A helical minibinder against a DUF7742 domain protein

The starting design was a 65-residue, four-helix binder set against a DUF7742 domain-containing protein from Amylibacter. All structures and binding outcomes described here were computed, not measured.

Target: MRRIIHSDIVAAARVLLCVPTEQRDQMITTLFEIAHLGDKLRRRLGRKNLLFGDGTLRGAACLFEMKPQRNMSDIEFGQCFLMVLAKMQDKMRAHQARKLHKNL

Starting design: QDAEDFFRVARHPEPELAFYPRRYRRAAEGLVRAVRRARARGDPAEALRAARRALRRLLREVDRQ

Backbone model:
């Protein structure tokens, strides 16, 4: 998927606000995969496509219902934001591990 | 921007579907129907899972050429 910036994290957290708390981890995992698949589709077709996102996390998130952005002091929003950050960190660590194997 | 575009496409997908090469259009139509059906049930988690399944199917069709 394409580079993640702050607005991507906010958009994904707004989707998680619409999902029951106990399902949020699985749903953020699914959302990152949708963004990845959307990026592959964009690359295969040679253009971005509004039907399936543009390959960014923000574009994938915008395909789904989102609640308004809340203040960072809102506990529920802060927890969703942290879940997105944690998932991003997991993805970055996995990528770094693959680069190390490739260089060996 | 992308949120406004999504809501427009979700209501009226036919113009966006026309950008697909004819051989992929059936798979793309299937994706739209799956997402619409899941949204009609009011189940955001299922909508996400349906979109993932349909995207995987569409990519298989695109890669088959």
């Amino acid at each position: 998927m394409r580079r993640i910036i702050h607005s991507d994290i906010v958009a994904a957290a707004r989707v998680l606000l619409c999902v029951p708390t106990e399902q949020r981890d699985q749903m953020i995992t699914t959302l990152f995969e949708i963004a990845h698949l959307g990026d592959k589709l964009r690359r295969r077709l040679g253009r971005k496509n509004l039907l399936f996102g543009d390959g960014t996390l923000r574009g994938a998130a915008c395909l789904f219902e989102m609640k308004p952005q809340r203040n960072m002091s809102d506990i529920e929003f802060g927890q969703c934001f942290l879940m997105v950050l944690a998932k991003m960190q997991d993805k970055m660590r996995a990528h770094q591990a693959r680069k190390l194997h490739k260089n060996l | 921007q992308d949120a406004e575009d999504f809501f427009r496409v979700a209501r009226h997908p036919e113009p966006e579907l026309a950008f697909y090469p004819r051989r992929y259009r059936r798979a793309a139509e299937g994706l739209v129907r799956a997402v619409r059906r899941a949204r009609a049930r009011g189940d955001p988690a299922e909508a996400l899972r349906a979109a993932r399944r349909a995207l995987r199917r569409l990519l298989r069709e695109v890669d088959r050429q």

The binder's fourth helix lay along the target helix bearing T30, E33, L37 and R44, mixing nonpolar contacts with salt bridges. The rest of the binder gathered around the target's loop from R47 to F52 and its patch from C62 to F64. Each variant was made from, and compared with, the best design so far, called the template.

Variant 1. L59M likely favored complex formation by a large margin, and was carried forward. In helix 4, leucine had touched target L37, K40 and L41; the more flexible methionine exchanged L41 for H36. Binder A28 and V32 also reached target F52, so the gain may have reflected a wider resettling more than methionine itself.

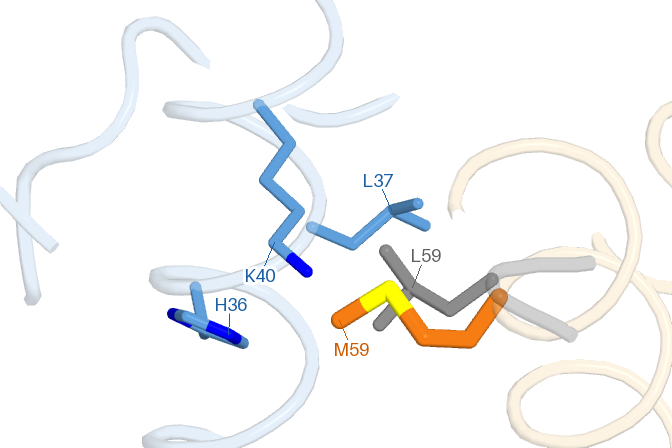
L59M beside target H36, L37 and K40, with the old binder overlaid on the new pose (old side chain gray, new orange, target blue). Each close-up shows one of several predicted models, with close polar atoms joined by dashes; a bond that most other predictions lack is treated as absent in the text.

Variant 2. Given V9F, the model expected diminished binding, and the template stayed. Both side chains met target L51 from helix 1, but with phenylalanine, binder F6 lost L51 and binder A28 and V32 lost target F52. The ring probably crowded its neighbors away from the loop.

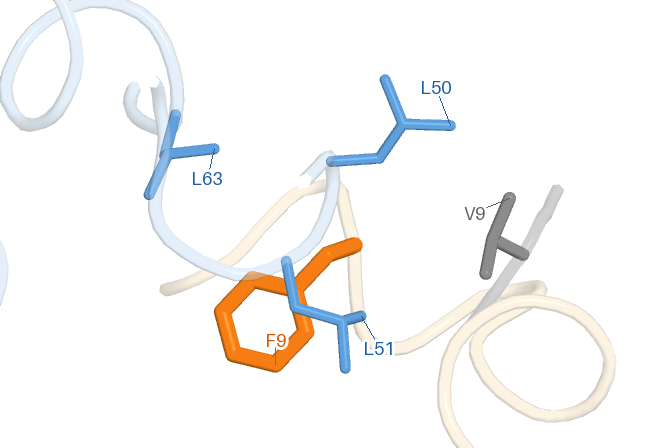
V9F with target L50, L51 and L63, the old binder overlaid on the new pose.

Variant 3. With the template as baseline, E16A and L58F together sharply lowered predicted affinity and were dropped. E16, in helix 2, had formed a salt bridge with target R47 and a hydrogen bond to the L50 backbone; L58, in helix 4, had rested on target L37 and F52. No reliable pose emerged, and neither replacement could be singled out.

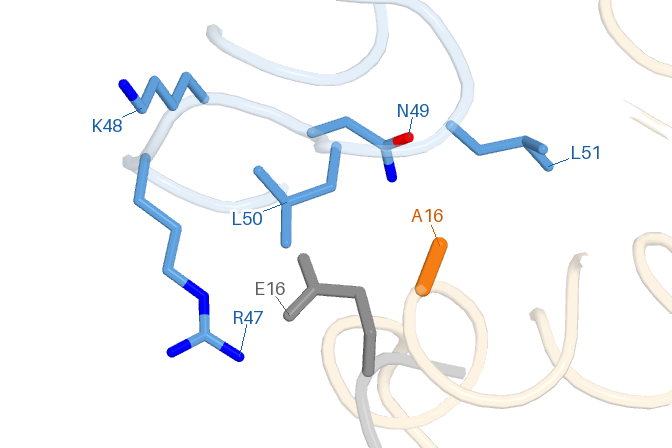
E16A with target R47 through L51.

Variant 4. With V35I installed, the design was predicted to be a superior binder and became the template. Valine in helix 3 had touched only target F64, whereas isoleucine also reached F52 and L63. Its extra carbon apparently filled space between these hydrophobic residues.

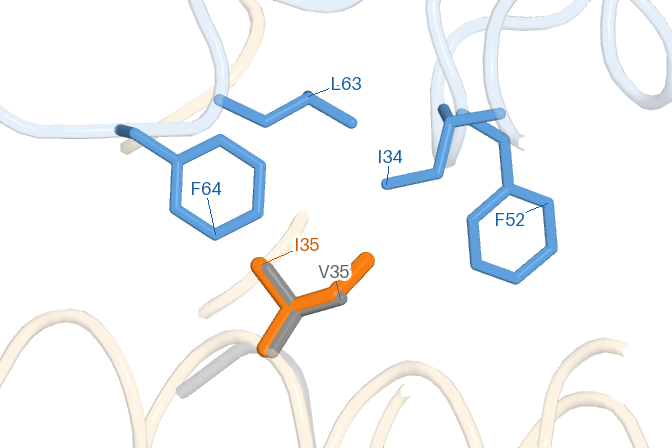
V35I among target I34, F52, L63 and F64.

Variant 5. E16Q likely left complex formation about unaffected and was not kept. The neutral amide gave up the salt bridge to target R47 and contact with L50 while staying against L51, suggesting that the charge pair contributed little.

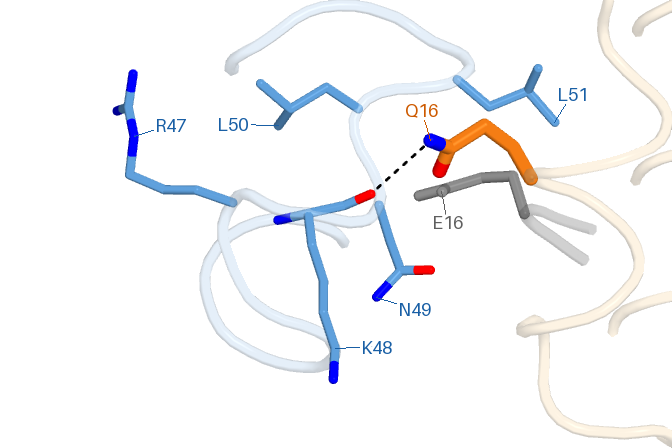
E16Q with target R47 through L51.

Variant 6. Given V9D and I35A, the model expected greatly diminished binding, and both were discarded. No dependable pose was found. Aspartate put a charge where valine had met target L50 and L51, and alanine shortened the side chain spanning target F52, L63 and F64. Either could have been responsible.

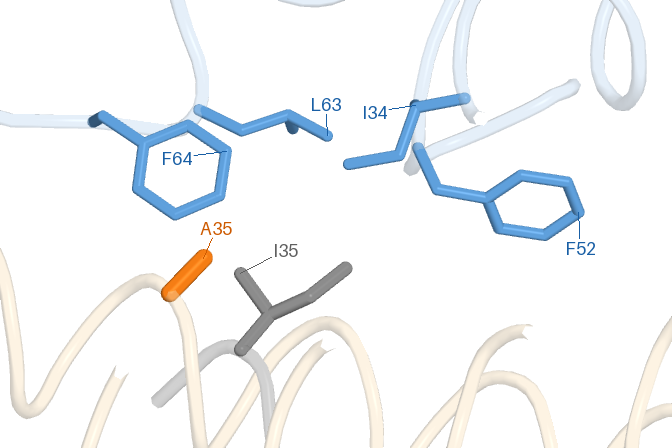
I35A with target I34, F52, L63 and F64.

Variant 7. Against the template, A28Y steeply lowered predicted affinity and was rejected. The helix 3 alanine had sat against target F52, and with tyrosine the model could not place the binder confidently. There was probably no room for a ring.

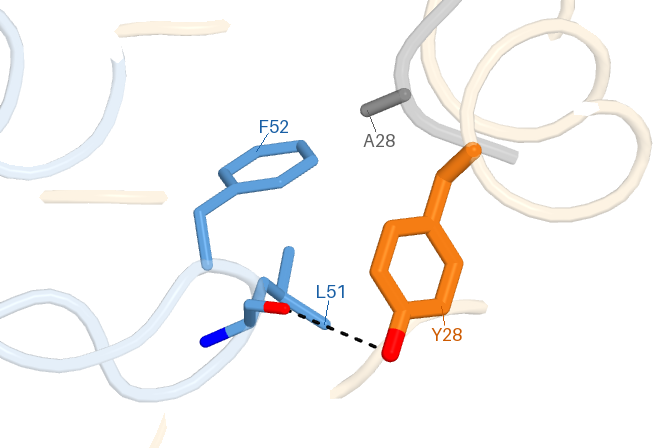
A28Y near target L51 and F52.

Variant 8. With D5Y and P44F installed, the design was modelled as a superior binder, and both entered the template. In helix 1, aspartate had held no stable contact, whereas tyrosine lay on target G53 and C62. In helix 4, proline had grazed target Q23, whereas phenylalanine covered V19, P20, Q23 and M27. Both rings plausibly buried more surface, though their contributions were not separated.

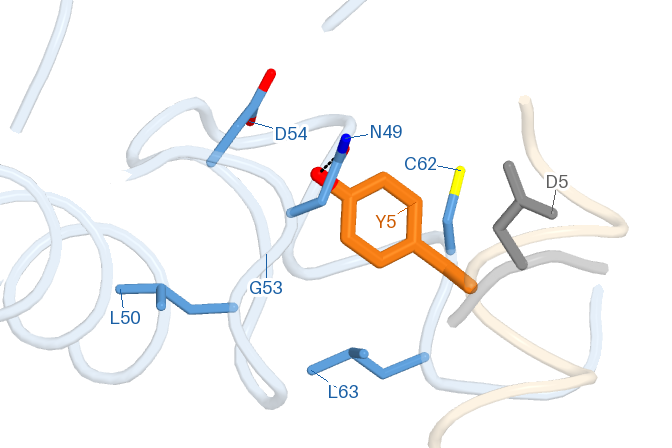
D5Y with target N49, L50, G53, D54, C62 and L63.

Variant 9. L17N likely disfavored complex formation strongly and was set aside. Leucine in helix 2 had leaned on target L51, but asparagine found no lasting partner, and binder Y20 and V32 lost target F52. A short polar side chain seemed a poor match for this greasy loop.

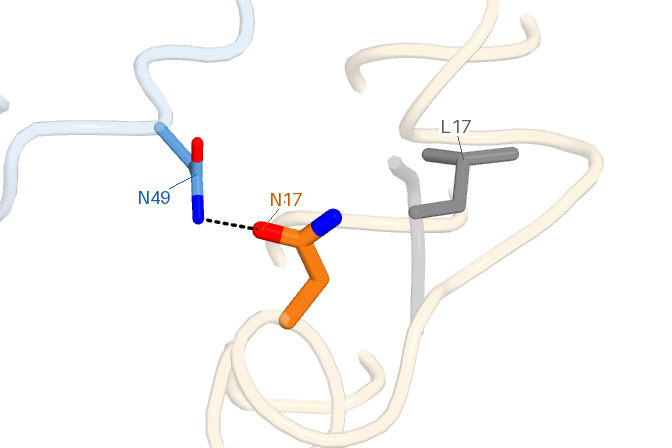
L17N near target N49, the old binder overlaid on the new pose.

Variant 10. Given P13A and Y24E, the model expected much diminished binding, so the template stood. The pose shifted. Position 13, in helix 2, went from brushing target L51 to contacting L50; position 24, in helix 3, left target L41 and only skimmed R44. Losing proline's rigidity or tyrosine's cover of L41 could each have mattered.

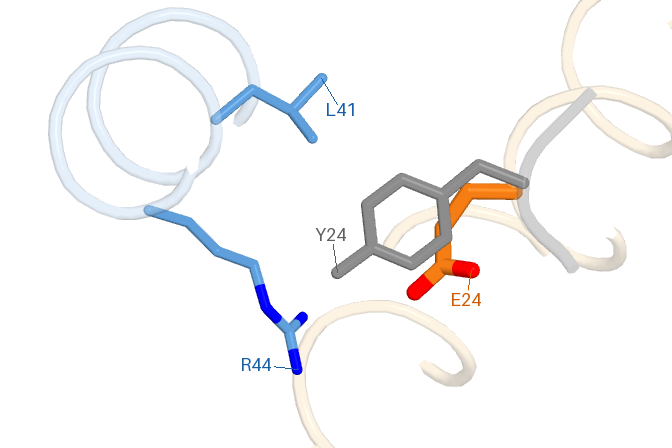
Y24E near target L41 and R44.

Variant 11. Relative to the template, L31V greatly lowered predicted affinity and was not adopted. The helix 3 side chain still touched target F52, but binder V32 and I35 no longer did. Valine's branching close to the backbone may have upset the packing around that ring.

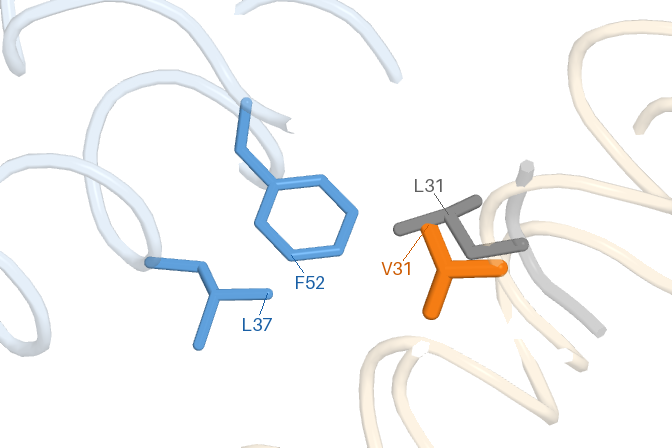
L31V with target L37 and F52.

Variant 12. With R39N and D63Q installed, the design was predicted to be a roughly equivalent binder, and neither was retained. Asparagine in helix 3 preserved arginine's contact with target F64 and hydrogen bond to the L63 backbone, adding a bond to the E65 backbone. Glutamine in helix 4 lost aspartate's salt bridge to target K40. The effects may have been small or offsetting.

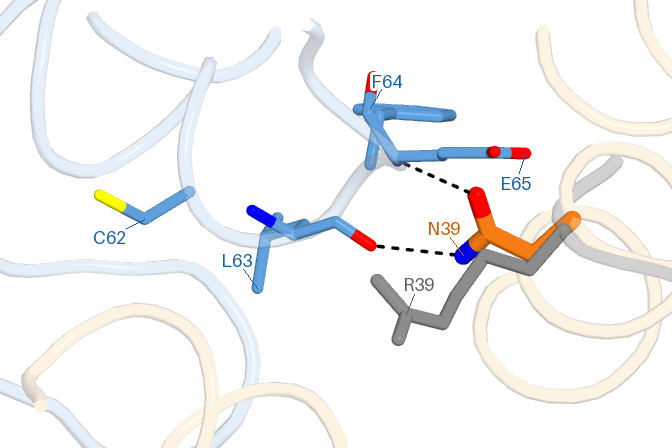
R39N beside target C62 through E65.

Variant 13. D2E likely made little difference to complex formation, and the template was unchanged. Either acid, at the start of helix 1, only brushed target R14, C62 and M66, as expected of a peripheral position.

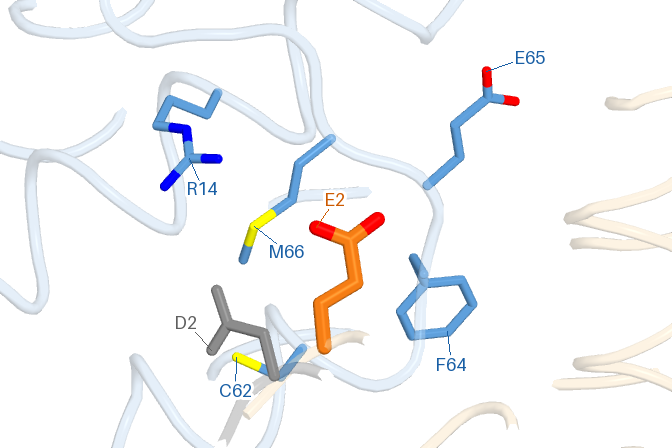
D2E with target R14, C62, F64, E65 and M66.

Variant 14. Given L48V, the model expected severely diminished binding, and leucine stayed. It had spanned target Q26, M27 and T30 from helix 4, whereas valine reached only Q26, and binder R52 lost its hydrogen bond to T30. Valine was probably too short.

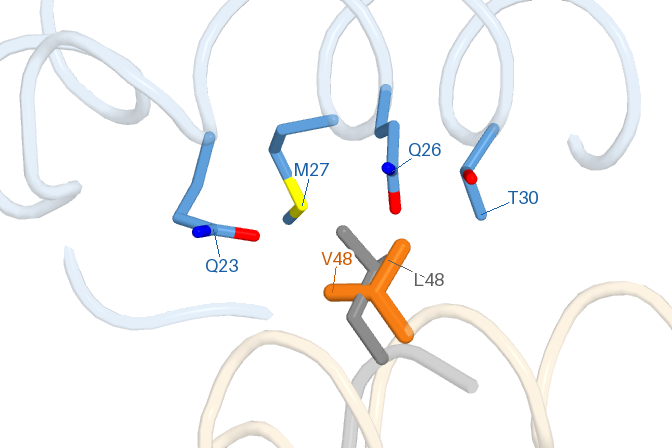
L48V facing target Q23, Q26, M27 and T30.

Variant 15. Measured against the template's prediction, L31I lowered computed affinity by a wide margin and was dropped. Isoleucine kept contact with target F52, but binder V32 and I35 again lost it, and I35 also left target L63. Since isoleucine matches leucine in size and branches like valine, shape was the likelier problem.

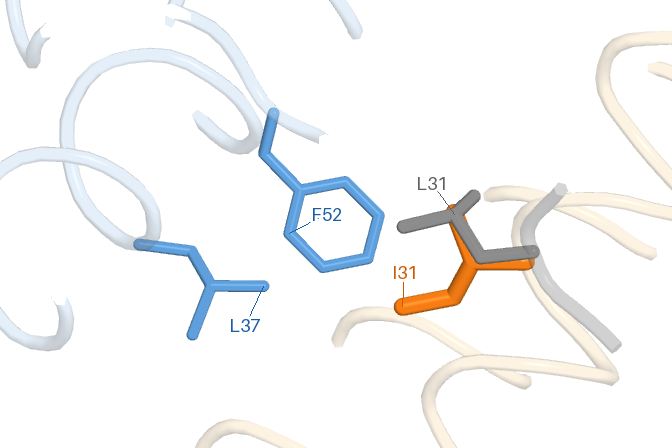
L31I with target L37 and F52.

Variant 16. With E16M and L17M installed, the design was expected to be an about equivalent binder, and the template stayed. Both methionines lay on target L51, as their predecessors had, while the salt bridge to target R47 disappeared. Nonpolar cover of L51 apparently sufficed.

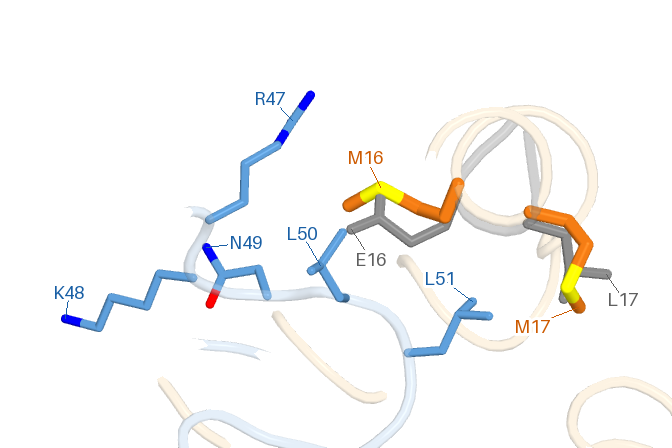
E16M and L17M with target R47 through L51.

Variant 17. Y24F likely disfavored complex formation and was not kept. Tyrosine had rested on target L41, whereas phenylalanine made no consistent contact. No hydrogen bond to the target had been seen for the hydroxyl, so its role remained unclear.

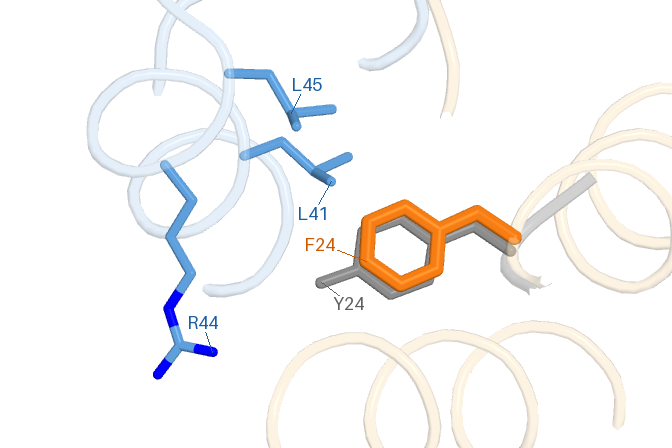
Y24F near target L41, R44 and L45.

Variant 18. Given M59Y, the model expected diminished binding, and methionine remained. Tyrosine kept target L37 and K40, added H36 and hydrogen-bonded to the backbone of E33 and L37, but binder R52 lost its bond to target T30. The bulkier ring may have nudged helix 4 despite its added contacts.

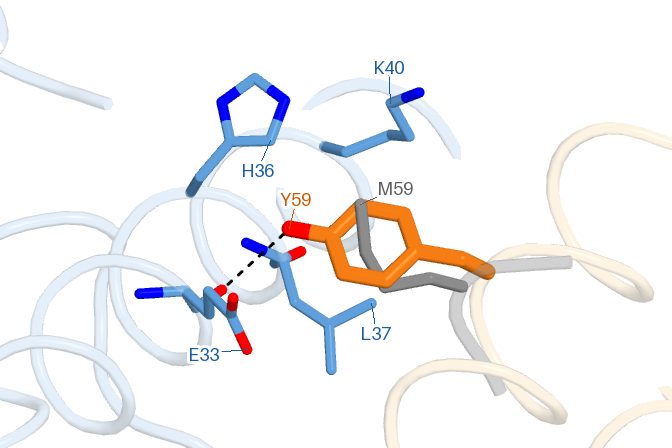
M59Y with target E33, H36, L37 and K40.

Variant 19. With the template as baseline, M59L kept predicted affinity about level and was not adopted. Leucine held target L37 but lost K40. The contacts did not explain why undoing the first replacement cost so little; the intervening replacements may have made methionine dispensable.

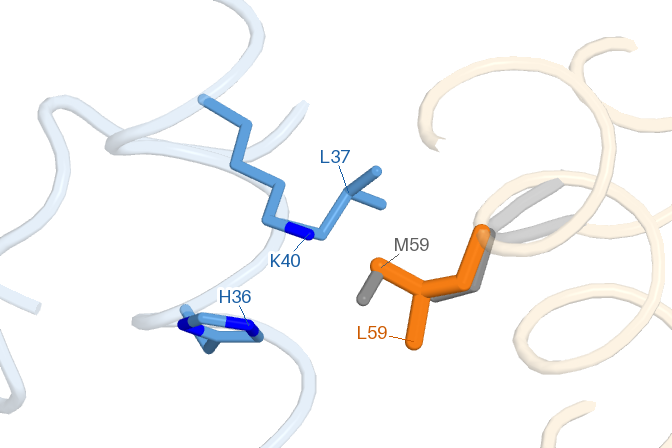
M59L with target H36, L37 and K40.

The best design was variant 8, carrying D5Y, V35I, P44F and L59M. It was predicted to bind far better than the start, with a confidently modelled interface.

Final design: QDAEYFFRVARHPEPELAFYPRRYRRAAEGLVRAIRRARARGDFAEALRAARRALRRLMREVDRQ

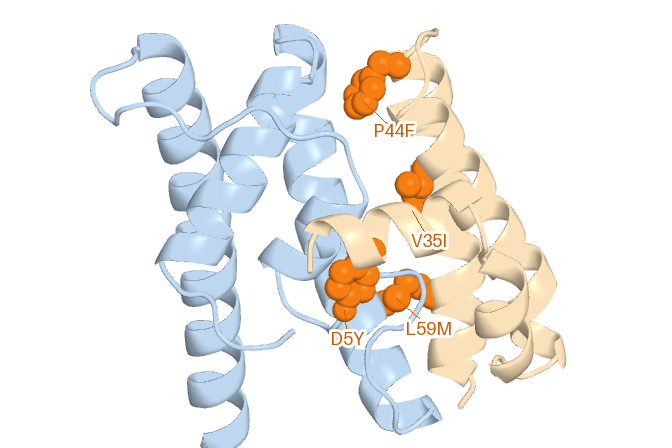
The final complex, with the target pale blue, the binder pale orange and side chains that differ from the start as orange spheres.

Overall, the predictions favored closely fitted hydrophobic packing around target L51 and F52. On the binder, that meant a compact nonpolar residue at 9, leucine or methionine at 17, a small residue at 28, leucine at 31 and isoleucine at 35, which also reached target L63 and F64. Along the target's helical face, they favored tyrosine at binder position 24, leucine at 48 and methionine or leucine at 59. Aromatic rings at 5 and 44 helped as a pair, while the salt bridges from binder E16 and D63 appeared dispensable in the combinations tried. The predictions argued against rings at 9, 28 and 59, valine or isoleucine at 31, a shorter side chain at 48 and a small polar one at 17. Above all, they warned against replacements that pulled neighboring binder residues off target F52.